A proline at the start of a helix marks one edge of this binding site, and three aromatic side chains of the starting nanobody gather around its ring. The rest of the site runs across two helices and a short strand. The target is a toxin from Pseudomonadota, possibly just one domain of it.

Target sequence: MPNFTFTPEALNDLTEIVKYTVAEWGKPQARTYVDGLKLVSNRLADQPSIGKNRPELARELYSFPYASHILFYTETLKGIIIVRVLHKNMDISQQF

Starting nanobody: EVQLVESGGGLVQAGGSLRLSCVASGINIGNNLMAWYRQPPGNERDWVATIILDITMYADSVKGRFTVSRDNAKNTLYLQMNSLEPEDTATYYCWDSKNRIWGQGTLVTVSS

Structure prediction before any mutation:
Amino acid sequence: MPNFTFTPEALNDLTEIVKYTVAEWGKPQARTYVDGLKLVSNRLADQPSIGKNRPELARELYSFPYASHILFYTETLKGIIIVRVLHKNMDISQQF
Amino acid sequence: EVQLVESGGGLVQAGGSLRLSCVASGINIGNNLMAWYRQPPGNERDWVATIILDITMYADSVKGRFTVSRDNAKNTLYLQMNSLEPEDTATYYCWDSKNRIWGQGTLVTVSS
Repeated sequence: MPNFTFTPEALNDLTEIVKYTVAEWGKPQARTYVDGLKLVSNRLADQPSIGKNRPELARELYSFPYASHILFYTETLKGIIIVRVLHKNMDISQQF
Repeated sequence: EVQLVESGGGLVQAGGSLRLSCVASGINIGNNLMAWYRQPPGNERDWVATIILDITMYADSVKGRFTVSRDNAKNTLYLQMNSLEPEDTATYYCWDSKNRIWGQGTLVTVSS
């Protein structure tokens, strides 16, 4: 019943991550990354409150760390919408 | 000119199957991240499935029933939809992340 979805912007972020991961460590590592991303996304959809509320970035925005990245999402009635997947070392404030 | 054209939609009974196609022109879809979204009547466009390389990911509501695939020789993305339910009624859009373009959509109506 709870579910997650991706915005096109989040899928663009994922595209760059997977391309980089394949180039650096190969396809098996990229598959591991995507599988882990799905597991975390399901967990957040089940319990959106475990992330950190980020009102300084945008209204109703939450964040949760995963691997070298941070998932940014909003809560919905049905679960969550993942809006961005950004590297933890980025200047996050300029991404919103 | 760069475009994506969906086809294969139509009216189908619950429990039936459809295969949607998304033919790309002006670009080579290669190993790009491609996705299917759907927009149910009166609702927002929701993510359905993603393929990048040979890695696939599905929304929970369609997992086990839908299969995304592509044929690079035909420059075409597919969505095989089995065990269709009335809740699957929507306009289905393909999307290419590299070029950030949408198709025009193809309507799927699942009757009970």

All structures and binding changes described here are computational predictions, not experimental observations. Residues are numbered sequentially along each chain, without an antibody numbering scheme. Each variant is built on the best nanobody so far, called the template, and compared with it.

Swap in W95M and S97L, both in CDR3, and the nanobody ends up a weaker predicted binder. Its W95 lies against target P8, L11 and N12, whereas methionine only grazes L11. Leucine at 97 reaches those same three residues but gives up serine's hydrogen bond to target T15. The binder's Y37 and W102 also lose touch with target P8, so the larger residue at 97 may be crowding this corner, though the two changes cannot be separated. Neither is kept.

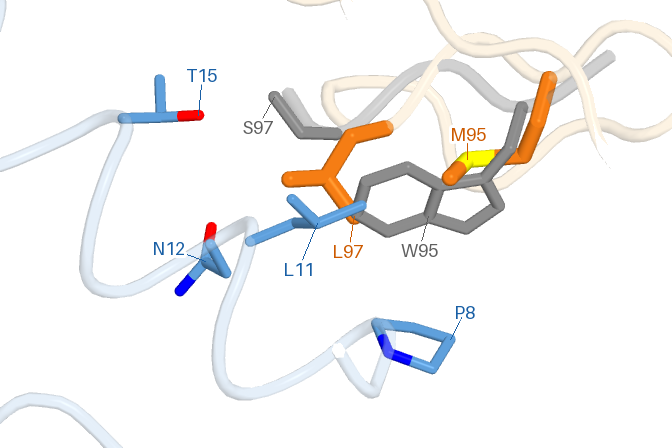
W95M and S97L beside target P8, L11, N12 and T15, with old side chains in gray, new ones in orange and target residues in blue. Here and below, any dashes link polar atoms that lie close in one sampled model; the discussion ignores those that don't recur across predictions.

The pairing of N32P in CDR1 with R100N in CDR3 is roughly binding-neutral in the model. The binder's N32 has no lasting contact, while proline there rests on target T15 and K19. At 100, a faint touch on target N12 disappears. Elsewhere, binder D60 gains a salt bridge to target K38 as binder D54 loses one to target R31. The gains and losses may simply cancel, and the template stays.

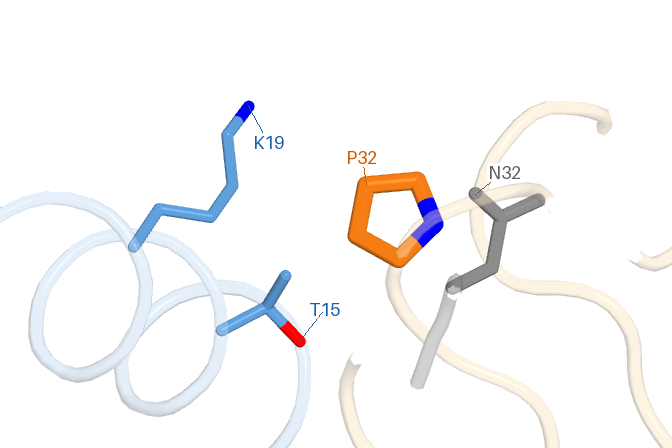
N32P with target T15 and K19.

The predicted effect of W95L with R100K, both in CDR3, is an improvement. Leucine keeps only the contact with target P8, and lysine drops arginine's light touch on target N12, so the local contacts do not explain the gain. It may come from the framework, where binder D60 picks up a salt bridge to target K38 and a hydrogen bond to target N42, although the previous variant makes both without a net benefit. This pair enters the template.

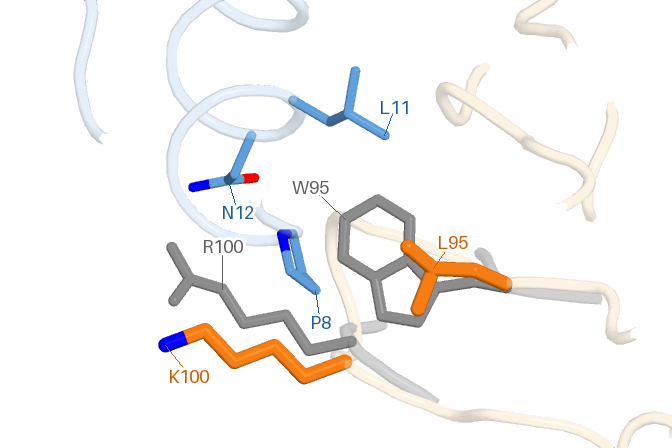
W95L and R100K with target P8, L11 and N12.

Put in I55Q in CDR2 and S97Y in CDR3, and predicted binding becomes far weaker. In the template, binder I55 sits on target A30 and V34, and the small S97 fits against target L11. The variant cannot be placed reliably on the target, so there are no new contacts to read. A polar amide on a greasy patch and a large ring in a tight space are both plausible causes. Both changes are dropped.

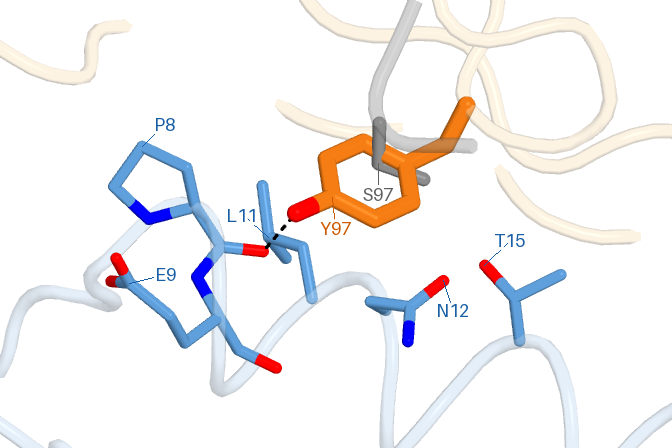
S97Y among target P8, E9, L11, N12 and T15.

Combining I52R and L53I in CDR2 is a large loss for modelled binding. Before the changes, binder I52 covers target T15 and V18, and L53 meets target V22. Afterwards, the model again finds no trustworthy arrangement of the two proteins. Burying arginine's charge against a valine seems the likelier problem, but this variant does not isolate it. The template is unchanged.

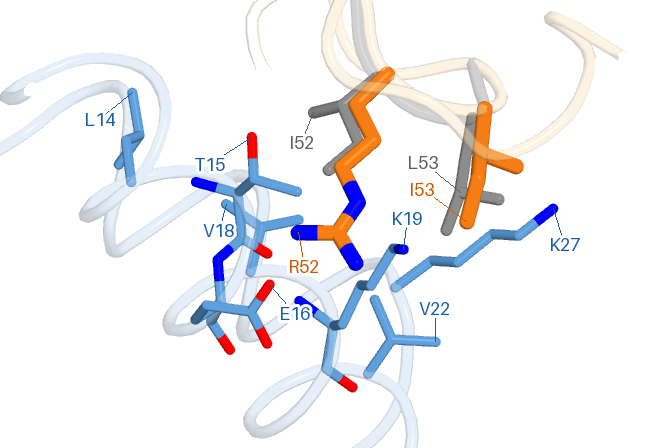
I52R and L53I, laid onto the template's pose, with target L14, T15, E16, V18, K19, V22 and K27.

The computed effect of N31D in CDR1 is a reduction in binding. Asparagine just brushes target K19, and although aspartate could in principle pair with that lysine, it makes no steady contact. Farther away, binder Y58 and D60 lose their hydrogen bond and salt bridge to target K38. How the change reaches that far is unclear, and N31 stays.

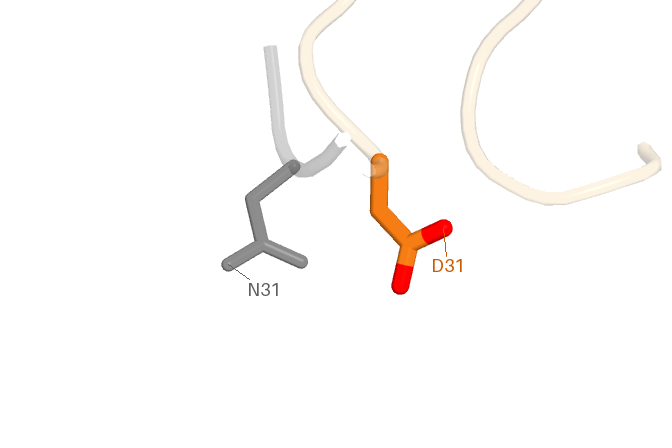
N31D, with no target residue near enough to be drawn.

Bring in L95W and S97P, and the nanobody comes out a stronger predicted binder. The restored tryptophan touches target P8, as leucine does, and adds a hydrogen bond to its backbone. Proline keeps serine's contact with target L11, extends to N12 and makes a backbone hydrogen bond with it. Binder Y37 also regains target P8 and bonds to the backbone of T7. Proline's rigidity may hold CDR3 in a shape that suits the helix, but the credit belongs to the pair, and both are carried forward.

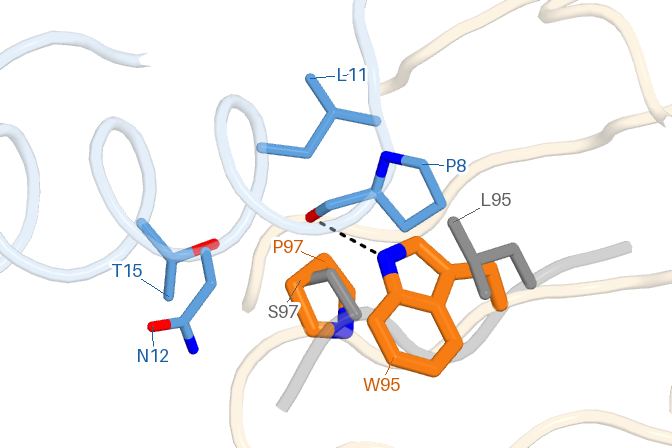
L95W and S97P with target P8, L11, N12 and T15.

P97I is a large loss for predicted binding. Isoleucine touches target N12 and T15 but lacks proline's contact with L11 and its backbone hydrogen bond to N12. The bonds from binder Y37 and W95 to the backbone of target T7 and P8 go too. This single change suggests that position 97 depends on compact shape, and that a hydrophobic side chain alone is not enough. Proline remains.

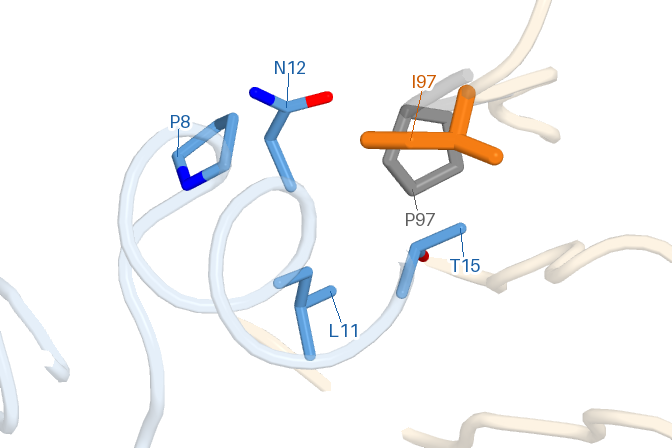
P97I with target P8, L11, N12 and T15.

The effect of K98D in CDR3, judged against the template, is an improvement in computed binding. The binder's lysine sits close to target K19, putting two positive charges together. Aspartate forms a salt bridge with that same residue and rests against both it and target T15. Turning a repulsion into an attraction is the natural explanation, and D98 joins the template.

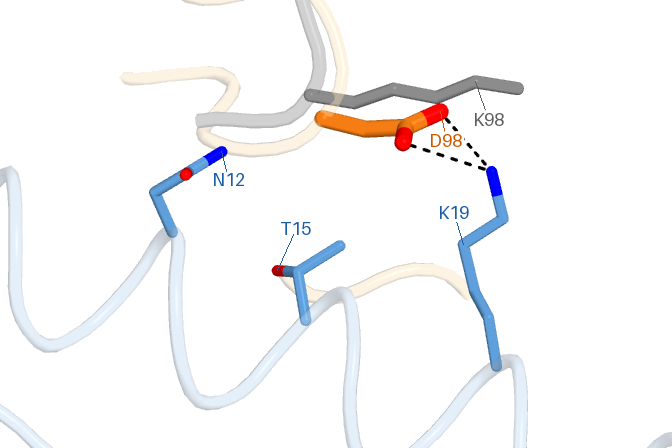
K98D with target N12, T15 and K19.

Make the change I52V in CDR2 and the nanobody is expected to bind more tightly. Valine is one carbon smaller, yet touches the same target residues, V18 and V34. Elsewhere, binder D60 gains a backbone hydrogen bond with target N3. The contacts at 52 do not explain the gain, though a smaller side chain might let the surfaces settle together more comfortably. The template takes V52.

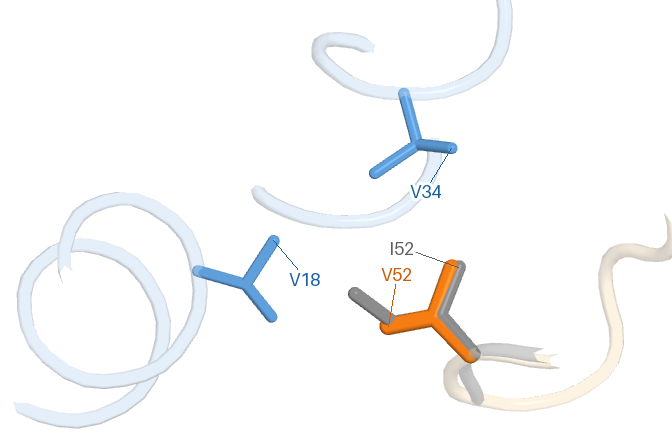
I52V with target V18 and V34.

L33Y in CDR1 together with I55V in CDR2 is a heavy loss for modelled binding. Binder L33 nestles among target L11, L14 and T15, while tyrosine lies farther along the helix, on T15, V18 and K19. Valine at 55 keeps isoleucine's contacts with target R31 and V34. Suspicion therefore falls on the tyrosine, which leaves both target leucines behind, though the valine may contribute. Neither change is adopted.

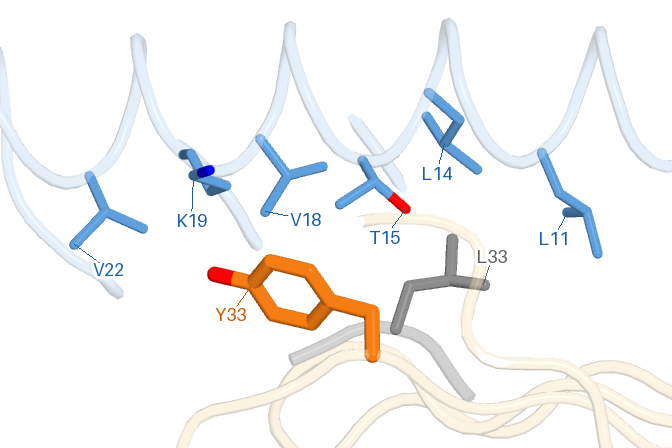
L33Y with target L11, L14, T15, V18, K19 and V22.

The predicted effect of V52E with D98K is a steep reduction in binding. Glutamate loses target V34 and brings a charge up against the nonpolar V18, where shedding water is probably costly. Lysine at 98 gives up the salt bridge to target K19 and only skims N12 and T15. Since that undoes an earlier gain, the glutamate's share of the damage is uncertain. The template keeps V52 and D98.

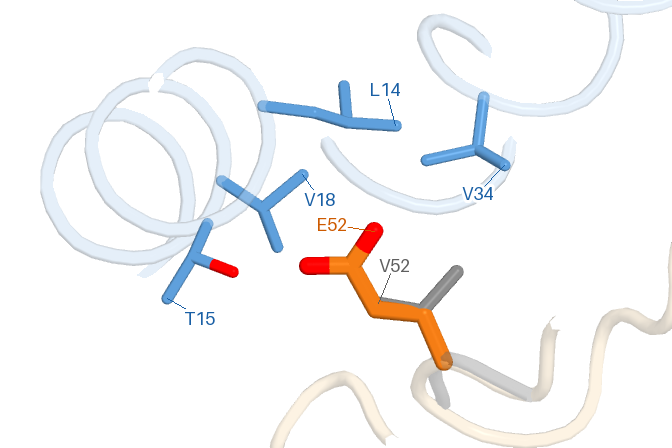
V52E with target L14, T15, V18 and V34.

Swap in P97S and the nanobody ends up weaker in predicted binding. Proline presses on target L11, N12 and T15. Serine still touches L11 and offers hydrogen bonds to all three, which looks attractive on paper. However, binder W95 loses its bond to the backbone of target P8. A preshaped loop may be worth more here than extra polar contacts, which must compete with water. Proline is retained.

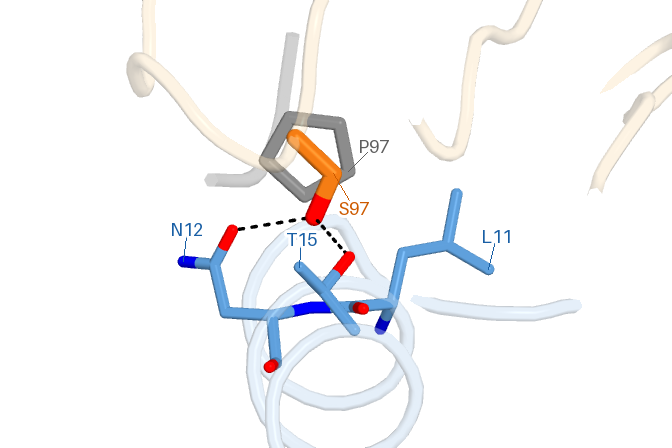
P97S with target L11, N12 and T15.

L33H is a large loss for computed binding. Histidine touches the same target residues as leucine, L11, L14 and T15, and even adds a hydrogen bond to T15. The contacts alone do not account for the drop. A reasonable inference, consistent with the tyrosine variant, is that this leucine-lined patch suits an aliphatic side chain better than a flat ring bearing polar atoms. L33 stays in the template.

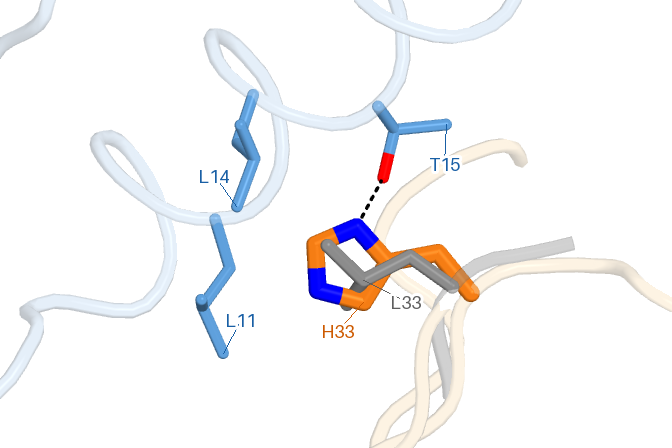
L33H with target L11, L14 and T15.

The modelled effect of L53E in CDR2 is a sharp reduction in binding. Leucine leans on target A30 and R31, while glutamate leaves both and lies against target K27 without forming a salt bridge. A positive neighbourhood evidently does not guarantee a partner for an acid. Arginine also has a nonpolar stem, which may be part of what leucine uses. The change is discarded.

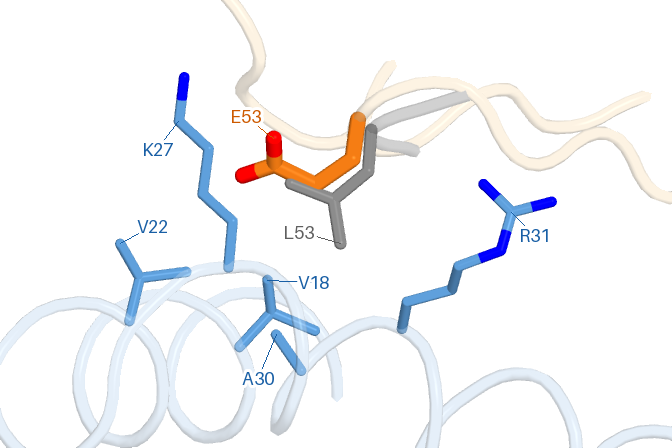
L53E with target V18, V22, K27, A30 and R31.

Introduce Y58Q in CDR2 and the nanobody is predicted to bind much like the template. Neither side chain makes a lasting contact with the target, which probably explains the indifference. The backbone hydrogen bond between binder D60 and target N3 disappears at little apparent cost, and the template stands.

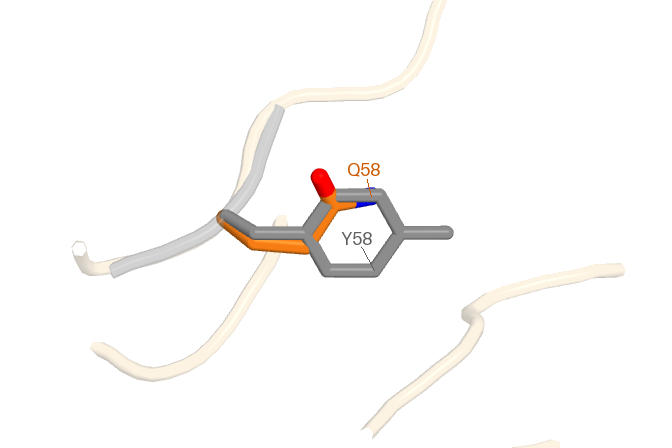
Y58Q, with no target residue close enough to be drawn.

The best design overall is the template reached with I52V. It differs from the start by I52V, S97P, K98D and R100K, with position 95 back at tryptophan. Its predicted binding is far better than the starting nanobody's, and its interface is modelled with confidence.

Final nanobody: EVQLVESGGGLVQAGGSLRLSCVASGINIGNNLMAWYRQPPGNERDWVATIVLDITMYADSVKGRFTVSRDNAKNTLYLQMNSLEPEDTATYYCWDPDNKIWGQGTLVTVSS

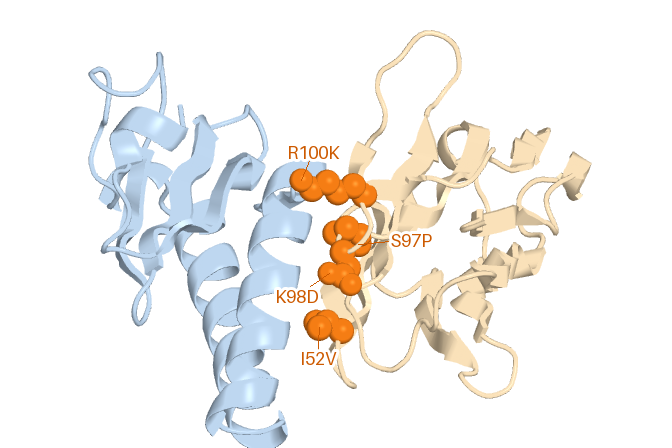
The final complex, with the target in pale blue, the binder in pale orange and side chains that differ from the start as orange spheres.

For this target, the predictions favor a close-fitting nonpolar centre. Binder L33 covers target L11, L14 and T15, a small valine at 52 meets target V18 and V34, and binder L53 and I55 lie along the second helix. Aromatic side chains hold the proline end of the site: binder Y37, W95 and W102 surround target P8, while binder W47, helped by M57, covers the target's strand. Leucine also appears workable at 95.

In CDR3, the predictions favor a compact, rigid proline at 97 and an acid at 98 facing target K19. Binder D54 supplies another salt bridge, to target R31. Position 58 tolerates glutamine, and the value of R100K is never isolated.

The changes to avoid, by the same predictions, are polar rings at 33, bulkier side chains at 97, lysine at 98 and acids at 31 or 53. Charge at 52 also looks unfavorable, though it appears only alongside other changes. Extra hydrogen bonds do not seem to make up for a poorer fit against the target's leucines.